Researcher: Which surface of the target does this binder cover?

Modeller: The target is an ABM domain-containing protein from Novosphingobium. The minibinder lies across a largely hydrophobic face of its beta sheet, reaching a neighbouring helix and the C-terminal tail. All structures and binding effects here are computed, not measured, and may be mistaken.

Researcher: The target sequence is: MAIGGLVRLVPKPGAEAELLERVRDIVEDVRGEPGNVVAYVLRDDANPDDVLMFELFADDAAIAAHRAAPHSHEKGPKIAALLAKPMESQFVETRESLG

The starting binder is: MKYDALIIFDDDGDKVRLAFLDEDGDVSIIPPEFKLSELDSEELKEVERIIVFDPKTKTVYPALKEGFEELEEKLDEFPEERREVLEEVIKRAQ

Modelled complex:
């Protein structure tokens, strides 16, 4: 069963380009995780400076491995430092219903 | 070039957001009000993988791998209340 959701990252003024670059970088690492189903970097036309991430993981073990991954620990705090406010997460359990 | 498409239902399910993903993963989320005249039909023809997400029911549907033709073939696998909006997207892709 896939688990994931949509996360919104709101940059501090002046950090917009660096946030996008860092998010693109970590998303490539996330796509390399054995338990990752998809990872997308999205933009929002109504809020063009914001960065969205749509991520799905195969199960709870995949999520745990993602949180423990070296890239999460090494790159996550640098991304957090660029945010004007805490991540707005709609990271909820999503399940395939026709799968 | 083939694209992934992410279709996201709104809360009521009568509109969608459509996002295209190229090899760099950069896309725009189309606002919930879907204007078919603004959609580039040539980009729709380049879509191969489709992921459908319903945030209200927390459902991710099985990925479609053969574009909008497969979505049309499998339309009856989606809830009846979602089919009309998906038909509008499919019509535009033809």
């Amino acid at each position: 069963m896939a688990i994931g959701g949509l996360v919104r990252l709101v940059p501090k003024p002046g950090a917009e380009a660096e946030l996008l670059e860092r998010v693109r970088d970590i998303v490539e690492d996330v796509r390399g995780e054995p338990g990752n189903v998809v990872a997308y970097v999205l933009r929002d036309d109504a809020n063009p400076d914001d960065v969205l991430m749509f991520e799905l993981f195969a199960d709870d073990a995949a999520i745990a491995a993602h949180r423990a991954a070296p890239h999460s620990h090494e790159k996550g705090p640098k991304i957090a430092a660029l945010l004007a406010k805490p991540m707005e997460s709609q990271f909820v359990e999503t399940r395939e219903s026709l799968g | 070039m083939k694209y992934d498409a992410l279709i996201i239902f709104d809360d009521d399910g009568d509109k969608v957001r459509l996002a295209f993903l190229d090899e760099d993963g950069d896309v725009s989320i189309i606002p919930p009000e879907f204007k078919l005249s603004e959609l580039d039909s040539e980009e729709l023809k380049e879509v191969e993988r489709i992921i459908v997400f319903d945030p209200k029911t927390k459902t991710v549907y099985p990925a479609l791998k053969e574009g909008f033709e497969e979505l049309e073939e499998k339309l009856d696998e989606f809830p009846e209340e979602r089919r009309e909006v998906l038909e509008e997207v499919i019509k535009r892709a033809q």

Each step mutates the best binder so far, the working design. Characterise the outcome of Ala19 to Tyr.

Modeller: Predicted binding improves, and the mutation is kept. On the binder's second strand, alanine only grazes target Leu42. Tyrosine rests against that leucine and hydrogen bonds to the backbone of target Arg43, so the gain probably comes from pairing a hydrophobic ring with a polar tip.

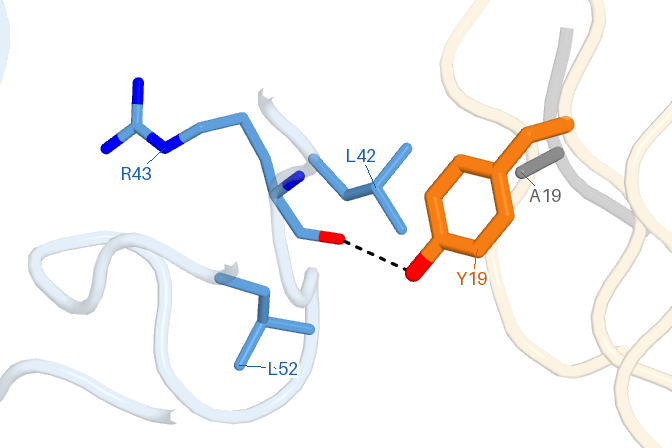
Ala19 to Tyr near target Leu42, Arg43 and Leu52, with the old side chain gray, the new one orange and target residues blue. These views use one predicted model apiece and draw its polar contacts as dashes; the text goes by what most predictions agree on, which may be fewer bonds.

Researcher: Is the binder worse after Arg49 to Ile with Lys58 to Arg?

Modeller: Yes, it is predicted to bind worse, so both are dropped. Position 49, on the third strand, loses its faint contact with target Val37, Val38 and Tyr40. Position 58, on the fourth, meets target Val92 either way. Binder Asp4 also loses its hydrogen bond to target Tyr40, which may contribute.

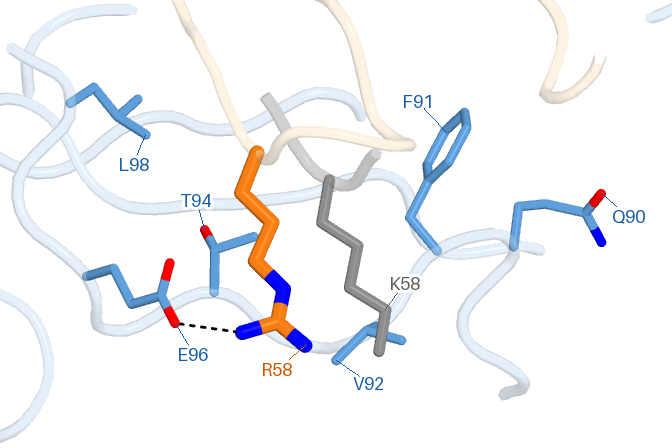
Lys58 to Arg near target Phe91, Val92 and Thr94.

Researcher: How does binding shift with Leu6 to Ala and Glu77 to Phe?

Modeller: It shifts downward in the prediction, and the pair is discarded. Leu6, on the binder's first strand, sits against target Tyr40, Leu42 and Phe54, while Glu77, on its second helix, touches target Leu98. The mutant has no reliable docked position. Shrinking the leucine could hollow out the interface, but the two effects cannot be separated.

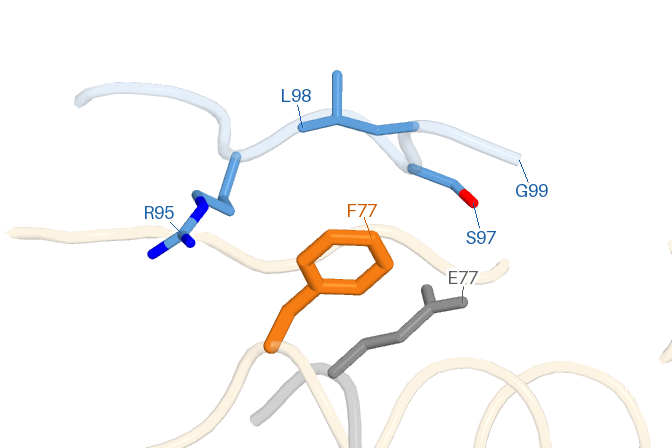
Glu77 to Phe near target Arg95, Ser97 and Leu98.

Researcher: Does Gly13 to Pro tighten or loosen the complex?

Modeller: It tightens the modelled complex and is carried forward. Neither residue in this binder loop keeps contact with the target, though binder Arg49 gains a hydrogen bond to the backbone of target Val37. Proline may stiffen the loop, but the contacts offer no direct explanation.

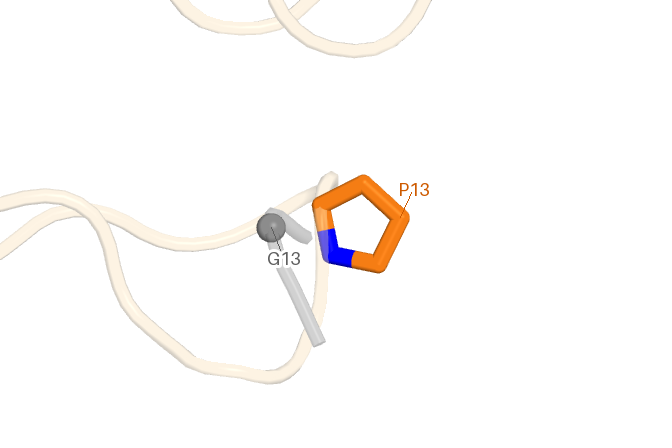
Gly13 to Pro, with no target residue close enough to draw.

Researcher: Assume Val60 to Met. Is binding predicted to drop?

Modeller: No, it is predicted to stay about level, so valine remains. On the binder's fourth strand, both touch target Leu56, Val92 and Thr94. Methionine also reaches target Ala2, Ile3 and Gly4, but backbone bonding moves from target Arg95 to Thr94, and binder Asp4 and Leu6 stop packing against target Tyr40. Gains and losses may cancel.

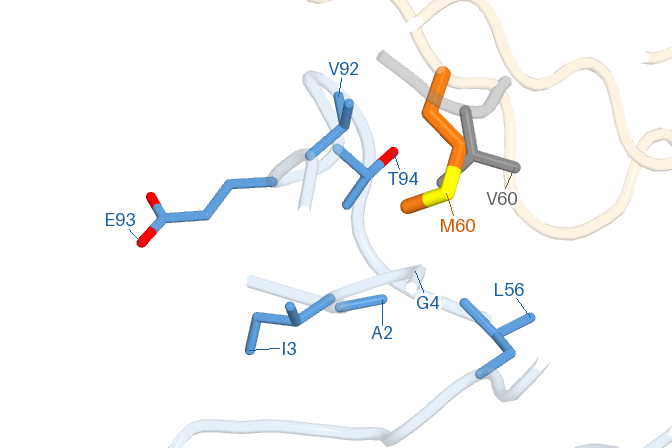
Val60 to Met near target Ile3, Leu56, Val92 and Thr94.

Researcher: What is the outcome of Gly25 to Ile with Lys58 to Tyr?

Modeller: Predicted binding is essentially unchanged, and neither is kept. The loop glycine's backbone hydrogen bond to target Arg31 gives way to a glancing contact. Tyrosine settles on target Val92, which lysine only brushes, perhaps offsetting that loss.

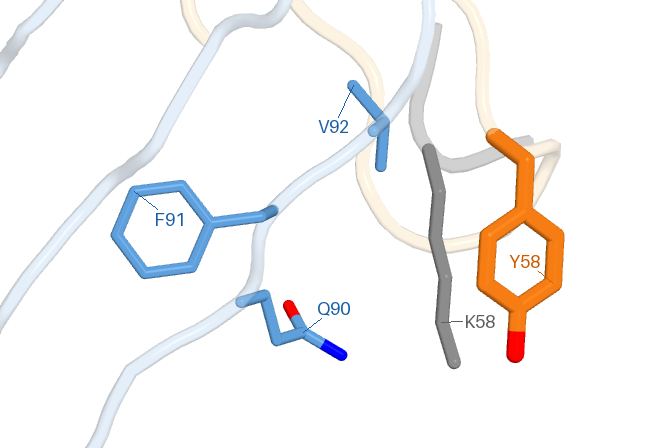
Lys58 to Tyr near target Gln90, Phe91 and Val92.

Researcher: Does Ile51 to Trp with Pro62 to His make a worse binder?

Modeller: Yes, the model has it binding worse, so the working design stands. On the third strand, tryptophan keeps target Val38 and Leu56 and adds Val37, but loses Tyr40 and Phe54. On the fourth, histidine pairs its backbone with target Glu96 and Leu98 and hydrogen bonds to Ser97. A poor fit for the bulky tryptophan might outweigh those bonds.

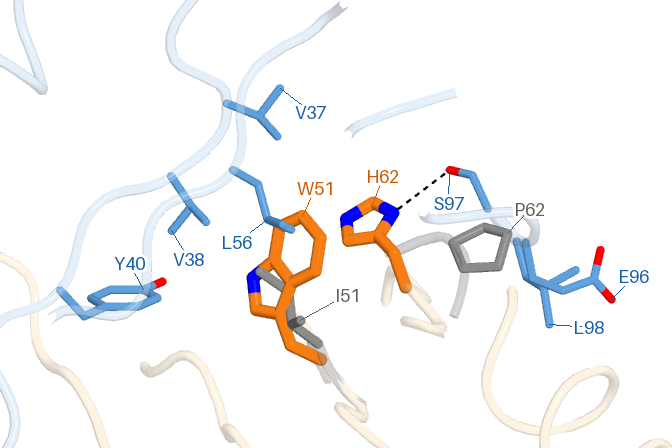
Ile51 to Trp and Pro62 to His near target Val38, Tyr40, Glu96 and Ser97.

Researcher: Does binding shift with Leu21 to Val?

Modeller: Not appreciably in the prediction, and leucine stays. Both side chains on the binder's second strand lean on target Tyr40, so a smaller hydrophobic group seems sufficient.

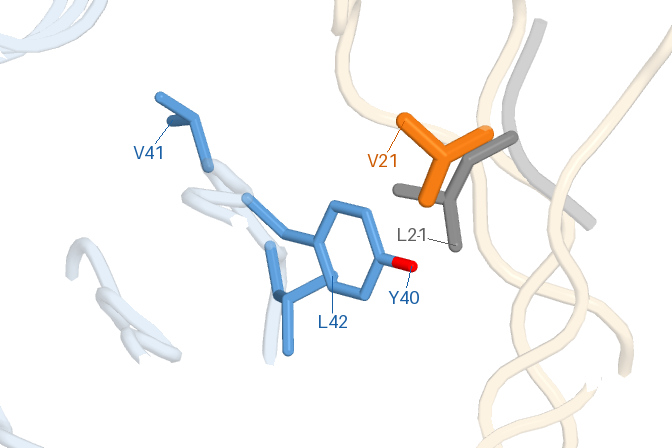
Leu21 to Val near target Tyr40, Val41 and Leu42.

Researcher: Do Pro62 to Glu and Lys74 to Arg tighten or loosen the complex?

Modeller: They tighten the computed complex, and both join the working design. Proline hardly meets the target's tail, whereas glutamate forms a salt bridge with target Arg95 and backbone hydrogen bonds with Glu96 and Leu98. Unlike proline, it has an amide hydrogen for strand pairing. Arg74, on the binder's second helix, newly lies against target Leu98 and bonds to its backbone. Either mutation could contribute.

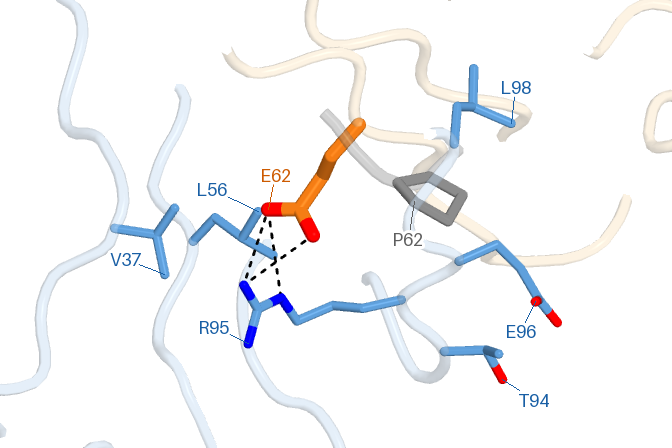
Pro62 to Glu near target Arg95, Glu96 and Leu98.

Researcher: With Gly25 to Ser and Arg49 to Leu, should binding drop?

Modeller: No, it is expected to hold roughly steady, and neither is adopted. Position 25 skims target Arg31, and position 49 skims target Val38 and Tyr40, before and after. Such marginal contacts probably leave little to gain or lose.

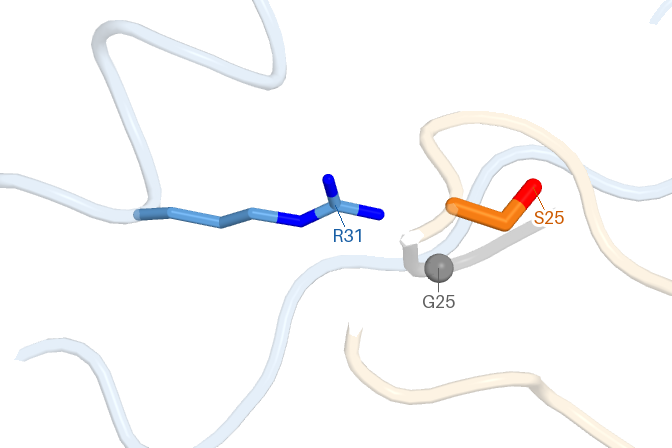
Gly25 to Ser beside target Arg31.

Researcher: Characterise the outcome of Lys58 to Leu.

Modeller: Modelled binding is about the same, so lysine is retained. Leucine gives up a salt bridge to target Glu93, but still touches it and preserves the backbone bonds to target Glu93 and Thr94. Strand pairing seems to matter more than charge here.

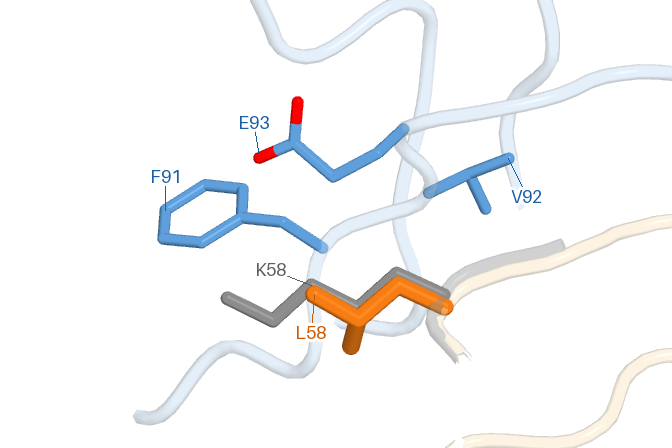
Lys58 to Leu near target Phe91, Val92 and Glu93.

Researcher: Is the binder worse after Asp4 to Asn and Glu77 to Asp?

Modeller: No, it is predicted to bind about as well, and the pair is set aside. On the first strand, asparagine keeps the hydrogen bond to target Tyr40, though not the packing. The shorter Asp77 loses touch with target Leu98. Neither that contact nor the charge at position 4 appears essential.

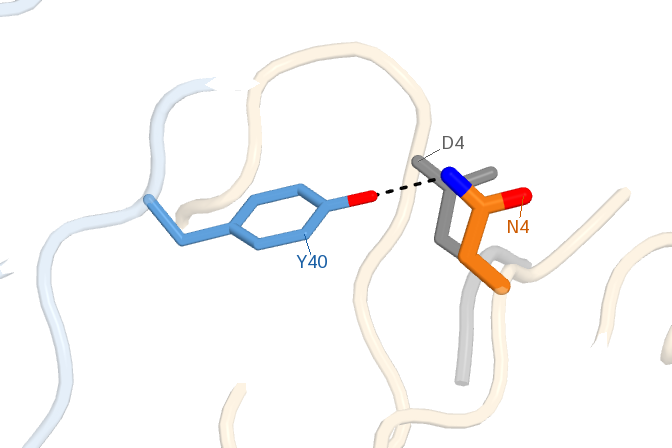
Asp4 to Asn beside target Tyr40.

Researcher: How does binding shift with Tyr19 to Val?

Modeller: Predicted binding falls sharply, so tyrosine stays. Its contact with target Leu42 gives way to a complex that cannot be placed with confidence. Valine lacks the ring and the reach, but the original alanine docks without either, so size alone does not explain this.

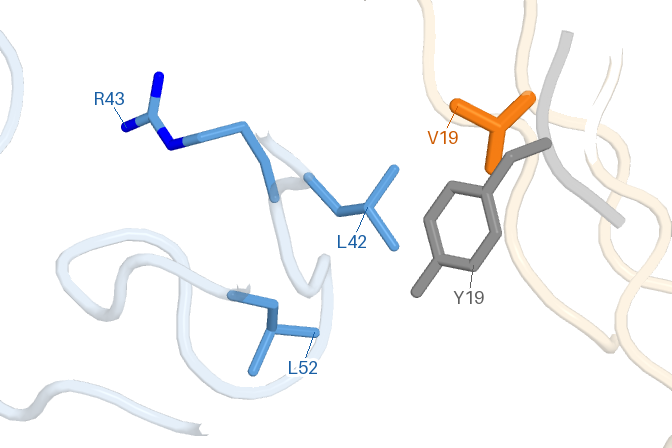
Tyr19 to Val near target Leu42, Arg43 and Leu52.

Researcher: Does Glu62 to Arg tighten or loosen the complex?

Modeller: It loosens the modelled complex and is dropped. Arginine forms a salt bridge with target Glu96, but the bridge to Arg95 and the backbone pairing with Glu96 and Leu98 disappear. Binder Phe53 also leaves target Gln90, Phe91 and Val92. Reversing the charge probably unsettles the tail's alignment.

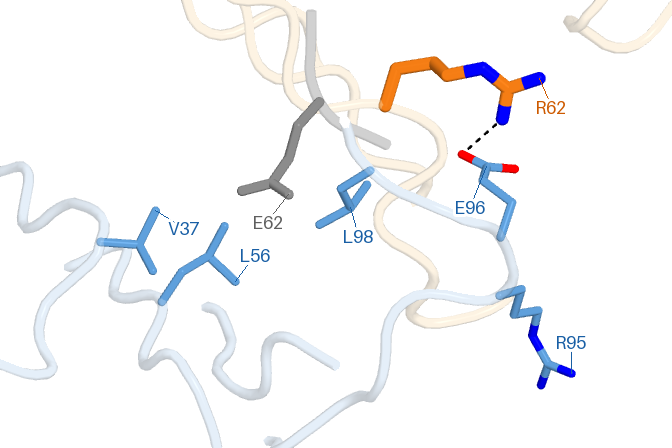
Glu62 to Arg near target Arg95, Glu96 and Leu98.

Researcher: Assume Ile51 to Tyr with Glu62 to Val. Does binding drop?

Modeller: Yes, it is predicted to drop, and neither is kept. Tyrosine adds target Leu56 to its contacts with Val38 and Phe54, while binder Phe53 loses target Phe54 and Phe91. Valine preserves the backbone pairing but merely rests against target Arg95. Crowding, the missing salt bridge or both could be responsible.

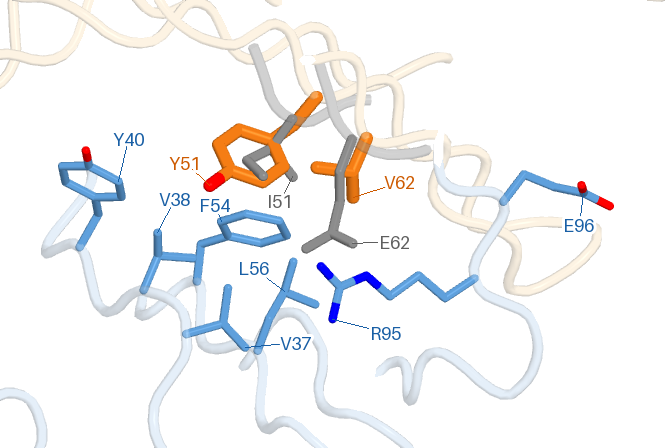
Ile51 to Tyr and Glu62 to Val near target Val38, Phe54, Leu56 and Arg95.

Researcher: What is the outcome of Glu62 to Asn?

Modeller: Predicted binding is greatly impaired, so glutamate stays. The salt bridge to target Arg95 goes, and backbone pairing slides from target Glu96 and Leu98 to Leu98 and Gly99. Binder Lys58 also loses its backbone bond to target Glu93. This suggests that glutamate helps hold the strands in register.

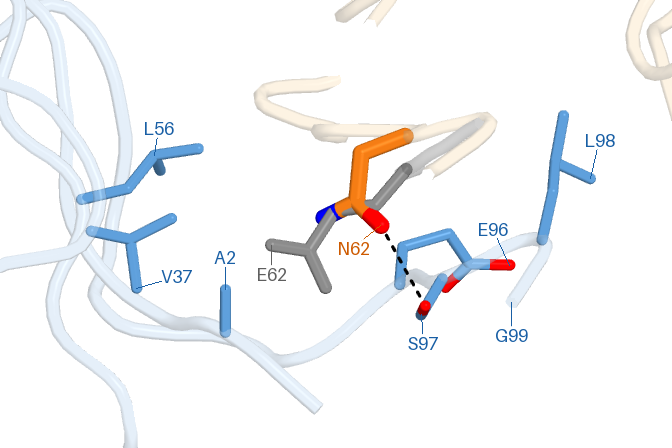
Glu62 to Asn near target Glu96, Leu98 and Gly99.

Researcher: Is the binder worse after Pro32 to Ser and Leu64 to Lys?

Modeller: No, it is predicted to bind better, and both are carried forward. Neither original residue has a lasting target contact. Ser32, in a binder loop, hydrogen bonds to target Arg43, while Lys64, on the fourth strand, pairs its backbone with target Leu98. Both plausibly secure the edges of the interface, though their shares are unknown.

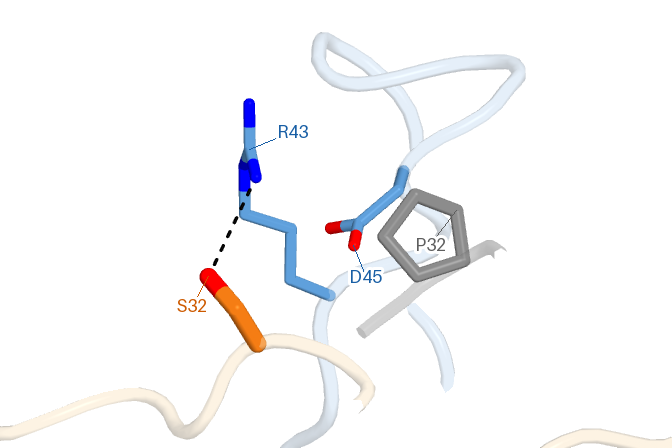
Pro32 to Ser near target Arg43 and Asp45, with the old binder laid onto the new pose.

Researcher: How does binding shift with Val60 to Met in this working design?

Modeller: It shifts downward in the model, so valine remains. Methionine keeps target Leu56, Val92 and the backbone bonds to Thr94 and Glu96, and adds Phe54, while binder Arg17 loses target Leu52. These contacts do not clearly explain the decline. Since the same mutation is neutral earlier, the strand's altered pairing may leave less room for it.

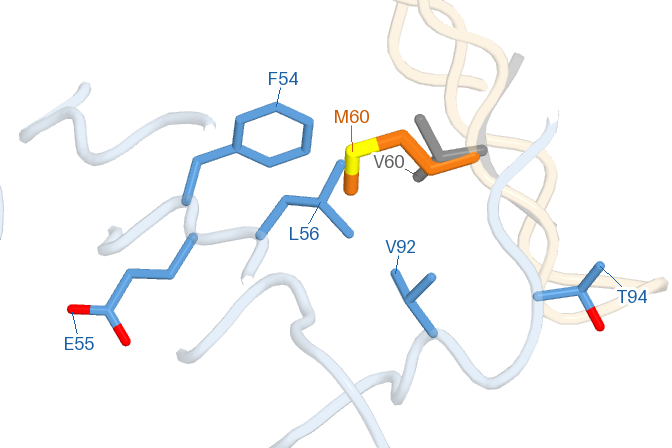
Val60 to Met near target Phe54, Leu56, Val92 and Thr94.

Researcher: Which design is best overall, and what does this target want?

Modeller: The best carries Pro13, Tyr19, Ser32, Glu62, Lys64 and Arg74. It is predicted to bind far better than the start, with a confidently modelled interface.

Its sequence is: MKYDALIIFDDDPDKVRLYFLDEDGDVSIIPSEFKLSELDSEELKEVERIIVFDPKTKTVYEAKKEGFEELEERLDEFPEERREVLEEVIKRAQ

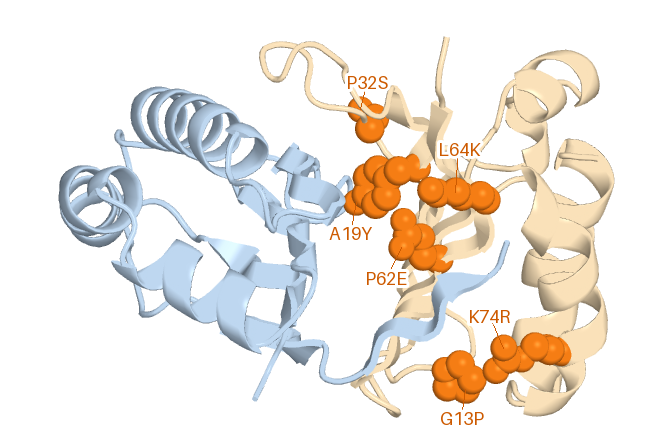
The final complex, with the target pale blue, the binder pale orange and side chains that differ from the start as orange spheres.

Modeller: The predictions favor hydrophobic cover for target Tyr40, Leu42, Phe54 and Leu56, supplied by binder Leu6, Leu21, Ile51, Phe53 and Val60. They favor tyrosine at binder position 19, reaching target Leu42 and the Arg43 backbone. Along the target's tail, they favor backbone pairing from binder positions 58 to 64, with glutamate at 62 facing target Arg95. Proline in the loop at 13 helps the model, while Ser32, Lys64 and Arg74 have support only as members of pairs. Binder positions 21, 25 and 58 tolerate some variation.

The predictions argue against valine at binder position 19, arginine or asparagine at 62, and methionine at 60 once the tail is fully paired. Large aromatics at 51 and alanine at 6 also look unfavorable, though each appears only alongside another mutation.